The target is an ATP-cone domain-containing protein from the Microgenomates group.

Target sequence: MDLQVQKKDGTLQPFDRSKISAGVMRSGAGIEEAENVTGQVETWAQGAAQNGVVGATELRAKVLEVLKTVNPTAGTAFESYQKPVVEPVEPESQPQV

Starting antibody Fv, with VH and VL each numbered sequentially: VH: QVQLVQSGAEVKKPGASVKVSCKASGYTFTSYAIHWVRQAPGQGLEWMGYIEPESGETKYAQNFQDRVTMTRDTSISTAYMELSRLRSDDTAVYYCARSVLIGGGYFLIIYWGQGTTVTVSS VL: DIVMSQSPSSLSASVGDRVTITCKSSQSKEQLELLGRLRAWYQQKPGKSPKLLIYWGDKLQSGVPDRFSGSGSGTDFTLTISSLQPEDFATYYCQQLSSPATFGQGTKLEIK

Here is the predicted structure of the unmutated complex.
Amino acid sequence: MDLQVQKKDGTLQPFDRSKISAGVMRSGAGIEEAENVTGQVETWAQGAAQNGVVGATELRAKVLEVLKTVNPTAGTAFESYQKPVVEPVEPESQPQV
Amino acid sequence: QVQLVQSGAEVKKPGASVKVSCKASGYTFTSYAIHWVRQAPGQGLEWMGYIEPESGETKYAQNFQDRVTMTRDTSISTAYMELSRLRSDDTAVYYCARSVLIGGGYFLIIYWGQGTTVTVSS
Amino acid sequence: DIVMSQSPSSLSASVGDRVTITCKSSQSKEQLELLGRLRAWYQQKPGKSPKLLIYWGDKLQSGVPDRFSGSGSGTDFTLTISSLQPEDFATYYCQQLSSPATFGQGTKLEIK
């Protein structure tokens, strides 16, 4: 079953392991830590979803919880991250999670 | 421990095809893209393309687009790369490699298979 | 399209030397600050597959000795080995993290 993430505005997006990993690595975690966090969060999300849907706020809280255990410094950086009002210039994406 | 184990060396004649396998273990196979990279003798690394194992979606480097096919069998955690209409300058070591997507459509290639030598000679 | 140029193409050095390998991107736009963080370095020993050393421009992969470091900004990116060891004989590749991925042509490091 394909998981969906419900955003604050009510729209649905597919659950995206790569966005979780990227956000964790942006916060300073290494590759292996990011894979560990993403795996634990995915397992949790599969169990927590209702009709295949997990809320974005709940997902973010779980990512933070797991990341703080795995890498407390990266957890602090992740906790203070705020989605930019003006997006950084990137070739193909926006930072999210 | 992540491992990518490739099929054995191949010797082919020009005009033939080769299919290289890459068996993955130590992680959830469908969660990460598999890339193929080749290296001709004495030369650098040449990216050929990737496959996303969950969807089966592929992207090929332009130089290979009309000759390469990348597939997978998720039931045995194995990726395949097939290169057709071989010519002598396709002689190379072919690597599979696992990546993680790091946002913006960018892949970080992390783990490499041991390589498969393909020799194309008349 | 981004082209990665490595220099030198080869070099020879003694154990204990400080070695620097440079990689230059053809891209010169402001977005290169972000692309500078999207670079990696690989080590390849003869007969072996490549091994990731550095990612995010300067972050060490697990198990890589701390004598390796990455730095740079804009179009220029460097790999430094602070005190060369005999096991560092290898070819080194930079990579810009893109689709398609682009590798530098390699730098062969020989130990005297």

All the structures and binding effects here come from computation, and only experiments could confirm them.

## Variant 1: Two basic side chains

We begin with VH Leu101→Lys/VL Lys59→Arg, which is predicted to bind far better than the starting design. In CDR-H3, Lys101 rests against target Ser18, as the leucine did. In CDR-L2, Lys59 hydrogen-bonded to the backbone of target Gly28, whereas arginine reaches the backbone of Met25. The binder also shifts: VH Tyr111 gains a hydrogen bond to target Glu32, and VH Tyr106 leaves target Pro91. Arginine's guanidinium group suits backbone carbonyls, but we cannot credit either replacement alone. Both enter the running best.

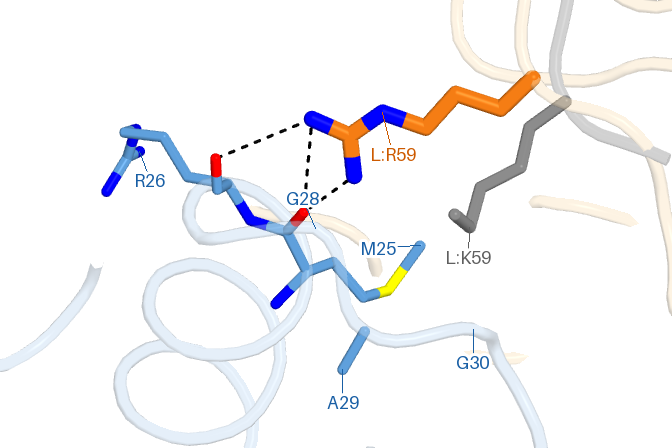
VL Lys59→Arg near target Met25 and Gly28, with the old side chain gray, the new one orange and target residues blue. The close-ups each come from a single predicted structure, whose polar contacts are dashed; a bond that most other predictions lack is treated as absent in the text.

## Variant 2: Glycine in CDR-L1

With VL Leu34→Gly, predicted binding is about the same. The leucine only grazed target Val89, and glycine makes no lasting contact, so this side chain seems dispensable. The pose moves and VH Ser31 loses its hydrogen bond to target Arg17, with no evident net cost. The running best keeps leucine.

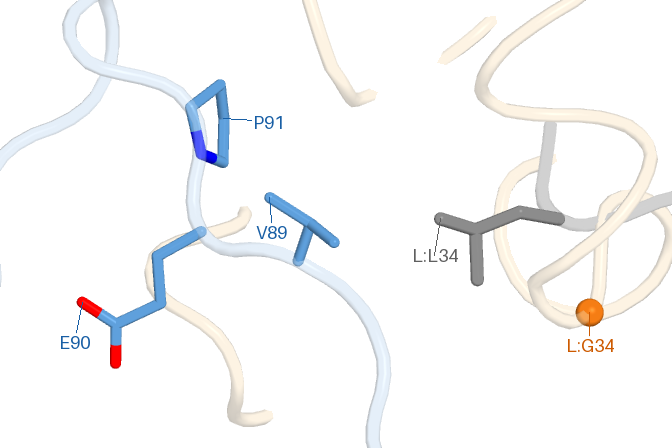
VL Leu34→Gly beside target Val89, Glu90 and Pro91.

## Variant 3: An aromatic ring at VL 59

VL Arg59→Trp is predicted to bind far worse. Arginine donated a hydrogen bond to the target's Met25 backbone; with tryptophan, the complex cannot be modelled reliably. Perhaps a rigid ring cannot approach that backbone as a long, flexible side chain can. We keep arginine.

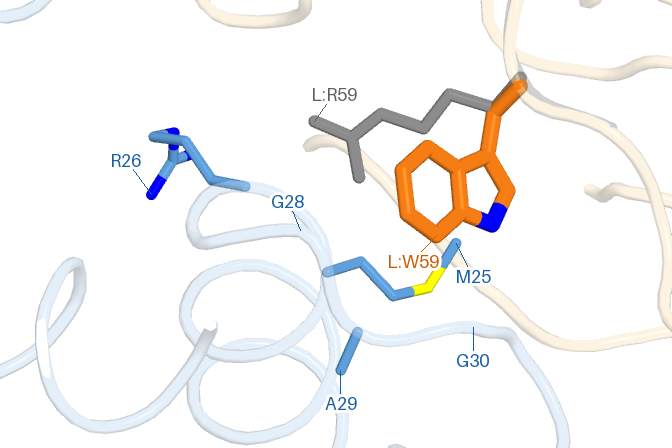
VL Arg59→Trp, laid onto the earlier design's pose, near target Met25, Gly28 and Ala29.

## Variant 4: Small hydroxyl side chains

Next comes VL Arg59→Ser/VL Ser98→Thr, and predicted binding is again far worse, with no dependable pose to inspect. Ser98, in CDR-L3, had no stable target contact, so suspicion falls on position 59, where serine is probably too short to reach target Met25. Neither replacement is kept.

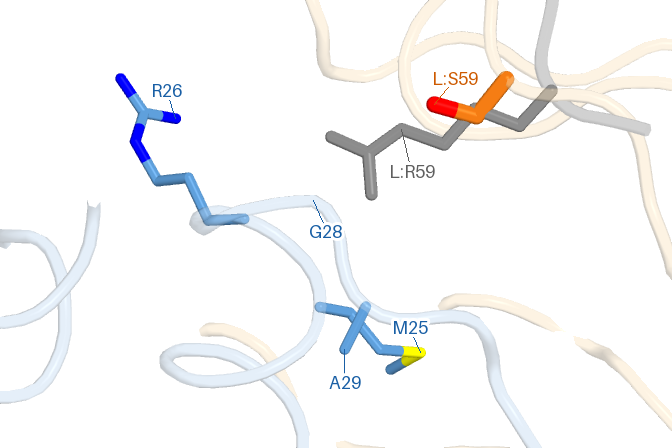
VL Arg59→Ser with target Met25, Arg26, Gly28 and Ala29.

## Variant 5: Serine at VL 61

The variant carrying VL Gln61→Ser is expected to bind worse. This CDR-L2 glutamine hydrogen-bonded to target Glu32, and serine finds no partner, which suggests that reach matters as well as polarity. The binder also moves, losing the hydrogen bond from VH Ser31 to target Arg17. Glutamine stays.

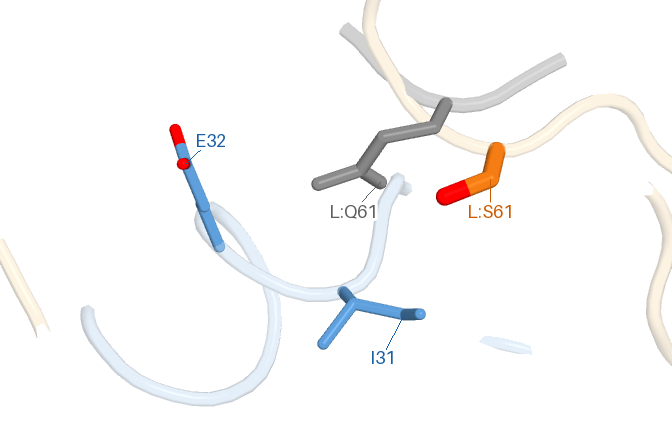
VL Gln61→Ser next to target Ile31 and Glu32.

## Variant 6: An amide in CDR-H1

VH Ser31→Asn is predicted to bind better. Serine both touched target Arg17 and hydrogen-bonded to it, while asparagine, in a shifted pose, keeps only the packing. These contacts do not explain the gain. Asn31 joins the running best.

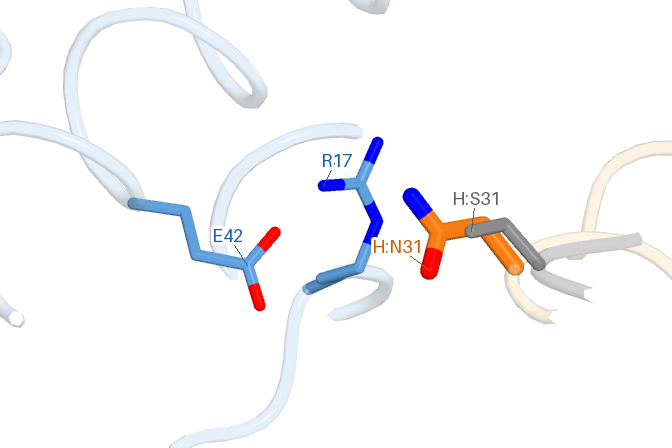
VH Ser31→Asn with target Arg17 and Glu42.

## Variant 7: The hydroxyl at VH 32

VH Tyr32→Phe leaves predicted binding essentially unchanged. This CDR-H1 tyrosine lay against target Glu35 and hydrogen-bonded to target Arg17. Phenylalanine preserves the packing without the bond, so the hydroxyl appears to add little. We continue with tyrosine.

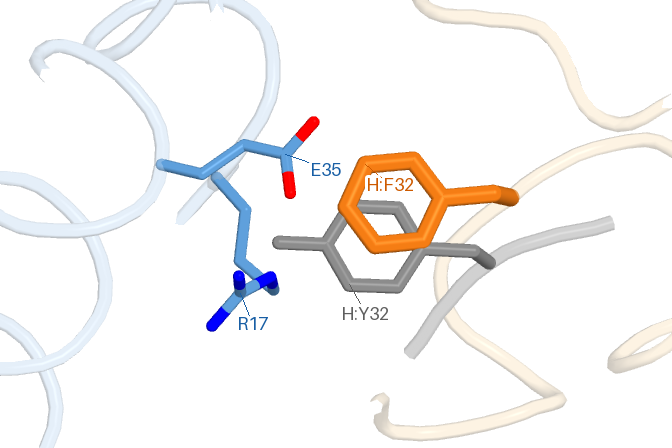
VH Tyr32→Phe near target Arg17 and Glu35.

## Variant 8: Charge and backbone in CDR-H3

For VH Lys101→Glu/VH Gly104→Pro, the prediction is about level with the running best. Glutamate sits against target Ser18 as lysine did, hinting that this contact needs no particular charge. Gly104 shared a main-chain hydrogen bond with target Pro91, which the new proline gives up. Either both changes are mild or they offset each other, and neither is adopted.

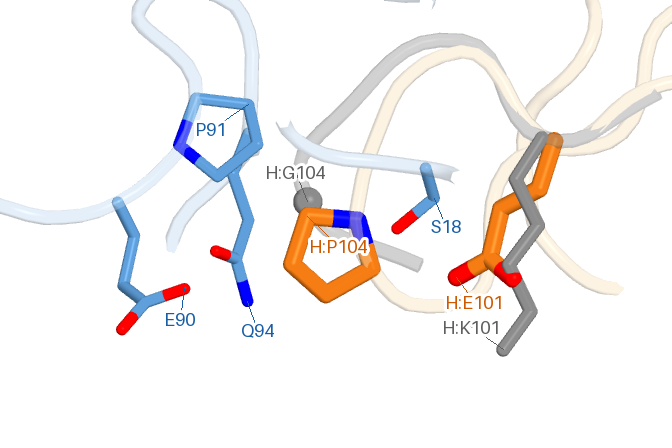
VH Lys101→Glu/VH Gly104→Pro with target Ser18, Glu90, Pro91 and Gln94.

## Variant 9: A tyrosine in each chain

VH Tyr32→Ala/VL Tyr55→Thr is predicted to bind far worse. Tyr32 contacted target Arg17 and Glu35, while Tyr55, a framework residue, covered target Met25 and Ile31. No trustworthy pose emerges for the variant. Small side chains probably cannot supply the broad surface of these rings, though we cannot say which loss matters more. Both tyrosines remain.

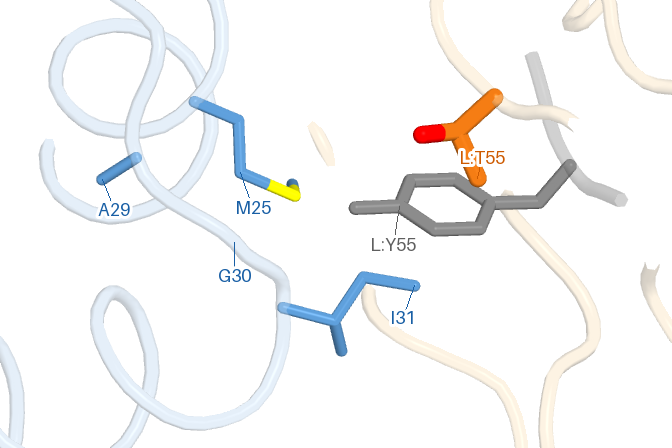
VL Tyr55→Thr near target Met25 and Ile31.

## Variant 10: CDR-H2 and CDR-L2

With VH Glu54→Asp/VL Trp56→Val, predicted binding is worse. Neither acid at VH 54 holds a target contact here. Trp56, however, lay against target Met25, Arg26 and Glu92 and hydrogen-bonded to Glu92. Valine does none of this, and as the pose shifts, VL Tyr55 also loses Met25. The missing indole is the likelier cause, and the running best stands.

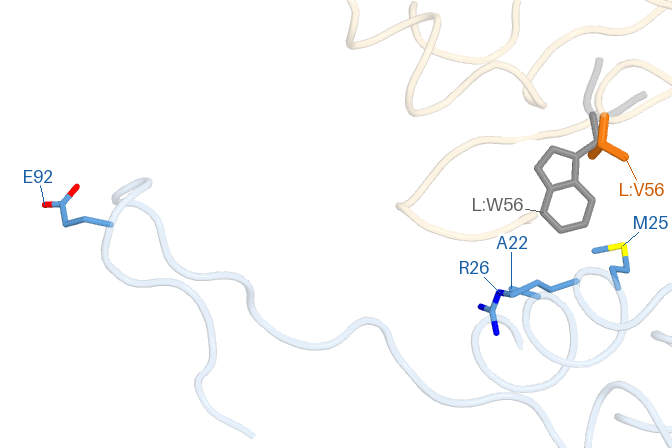
VL Trp56→Val with target Ala22, Met25, Arg26 and Glu92.

## Variant 11: A pair of glutamines

VH Lys101→Gln/VL Trp56→Gln is also predicted to bind worse. The binder repositions, and Gln101 still meets target Ser18, but Gln56 merely brushes target Met25. Since neither a small hydrophobe nor a polar amide reproduces tryptophan's contacts, its large, flat surface seems to be what counts. We keep neither glutamine.

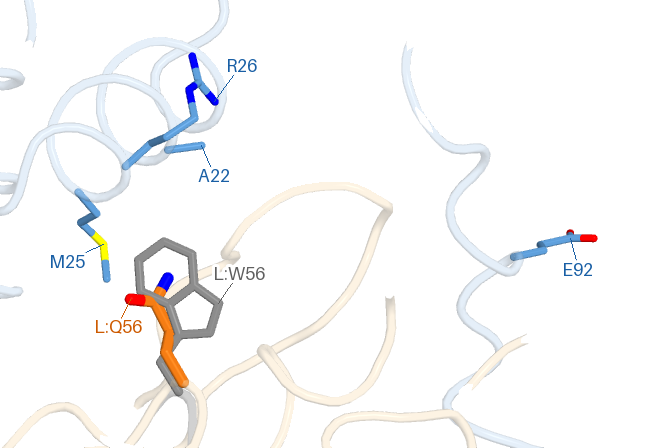
VL Trp56→Gln beside target Met25, Arg26 and Glu92.

## Variant 12: A leucine and two arginines

Now take VH Leu108→Ile/VL Arg37→Lys/VL Arg59→Gln, which is computed to bind worse. Isoleucine preserves the CDR-H3 contact with target Ile31. In CDR-L1, Arg37 formed a salt bridge with target Glu92, although it sat near the positive charge of target Arg26; lysine engages neither. Gln59 loses the hydrogen bonds that arginine makes in the running best to the backbone of target Met25 and Ala29. The lost arginine contacts plausibly explain the decline, but the pose also moves and no replacement is isolated. All three are set aside.

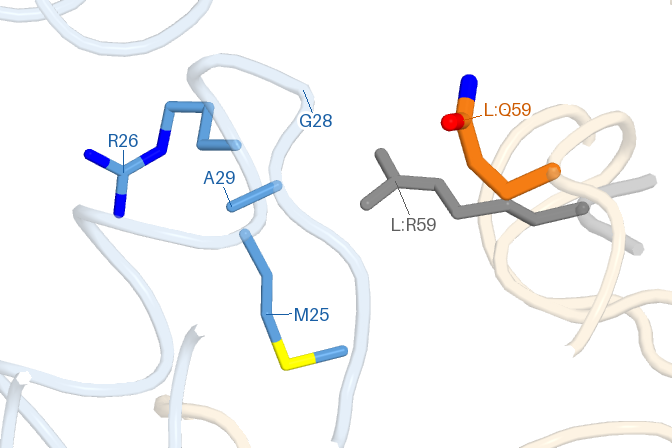
VL Arg59→Gln near target Met25 and Ala29.

## Variant 13: Methionine in CDR-H3

VH Ile102→Met makes no appreciable difference to predicted binding. Isoleucine lightly touched target Ala22, Met25 and Pro91, while methionine settles more fully against Met25. The cost of ordering a more flexible side chain may cancel that benefit. Isoleucine is retained.

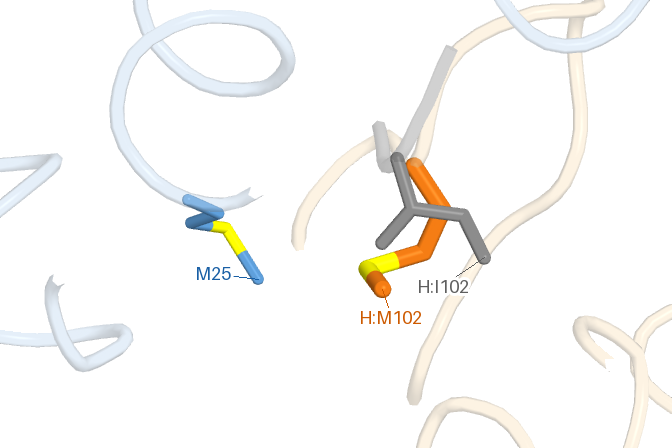
VH Ile102→Met beside target Met25.

## Variant 14: Three positions along CDR-H3

The combination VH Gly103→Asp/VH Tyr106→Leu/VH Leu108→Asp is predicted to bind far worse. Gly103 skimmed target Ala22 and Pro91, and Tyr106 rests on Pro91 in the running best; their replacements keep none of these contacts. VH Lys101 also loses target Ser18. Asp108 still meets target Ile31, but now puts a charge against a hydrocarbon side chain, which is probably costly. Any of these changes could contribute, and none goes forward.

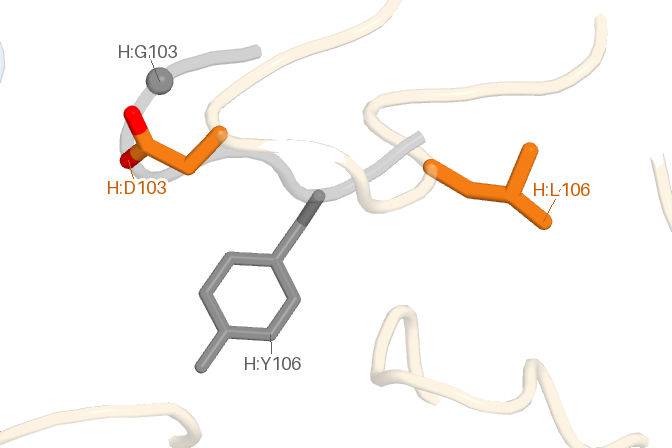
VH Gly103→Asp/VH Tyr106→Leu, with the old binder laid onto the new pose and no target residue close enough to draw.

## Variant 15: CDR-H3 and CDR-L1

VH Val100→Leu/VL Lys29→Leu/VL Glu33→Asp is predicted to bind better. Valine only just reached target Ile31 and Glu35, whereas the longer leucine lies against Glu35. The two CDR-L1 positions have no persistent target contact before or after. Fuller packing at VH 100 is a reasonable explanation, although the VL replacements could act indirectly. All three are carried forward.

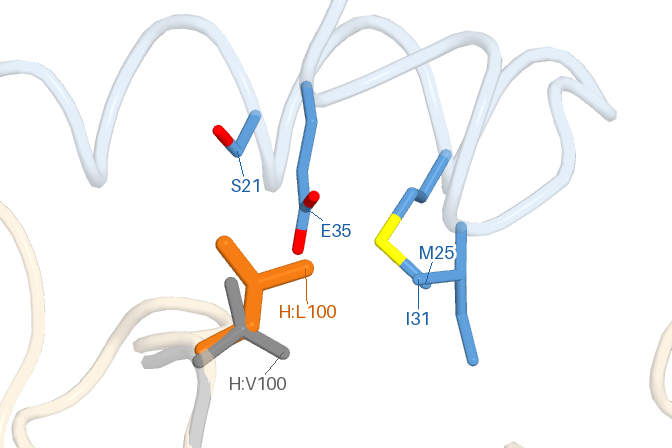
VH Val100→Leu with target Ser21, Met25, Ile31 and Glu35.

## What the predictions favor

Variant 15 is the best design overall, predicted to bind far better than the start, with a confidently modelled interface. It carries VH Ser31→Asn/Val100→Leu/Leu101→Lys and VL Lys29→Leu/Glu33→Asp/Lys59→Arg.

Final design: VH: QVQLVQSGAEVKKPGASVKVSCKASGYTFTNYAIHWVRQAPGQGLEWMGYIEPESGETKYAQNFQDRVTMTRDTSISTAYMELSRLRSDDTAVYYCARSLKIGGGYFLIIYWGQGTTVTVSS VL: DIVMSQSPSSLSASVGDRVTITCKSSQSLEQLDLLGRLRAWYQQKPGKSPKLLIYWGDRLQSGVPDRFSGSGSGTDFTLTISSLQPEDFATYYCQQLSSPATFGQGTKLEIK

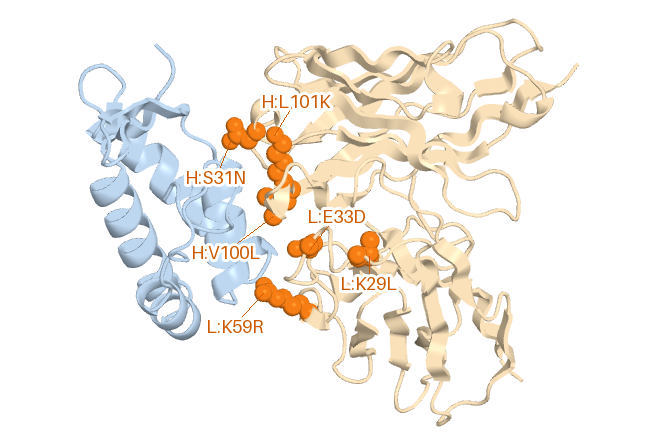
The whole final complex, with the target pale blue, the binder pale orange and side chains that differ from the start as orange spheres.

So what does this target want? The predictions favor a hydrophobic cover over its helical residues Met25 and Ile31, with aromatic rings at VL Tyr55 and Trp56 and aliphatic side chains at VH Ile102, Leu108 and Ile110. Beside that patch they favor polar side chains with reach: VL Arg59 for the target backbone at Met25 and Ala29, and VL Gln61 for target Glu32.

In the final model, target Glu35 forms a salt bridge with VH Arg98 and is flanked by VH Tyr32 and Leu100. Target Arg17 pairs with VH Glu54 and now hydrogen-bonds to VH Asn31. Neither salt bridge is tested on its own. There appears to be latitude at VL 34, at VH 101 and 102, and in the hydroxyl of VH Tyr32.

The predictions argue most directly against putting tryptophan at VL 59 or shortening VL Gln61 to serine. From combined replacements, they also caution against other substitutes for VL Arg59, against trading the interface's aromatic rings for smaller side chains, and against placing an acid on target Ile31.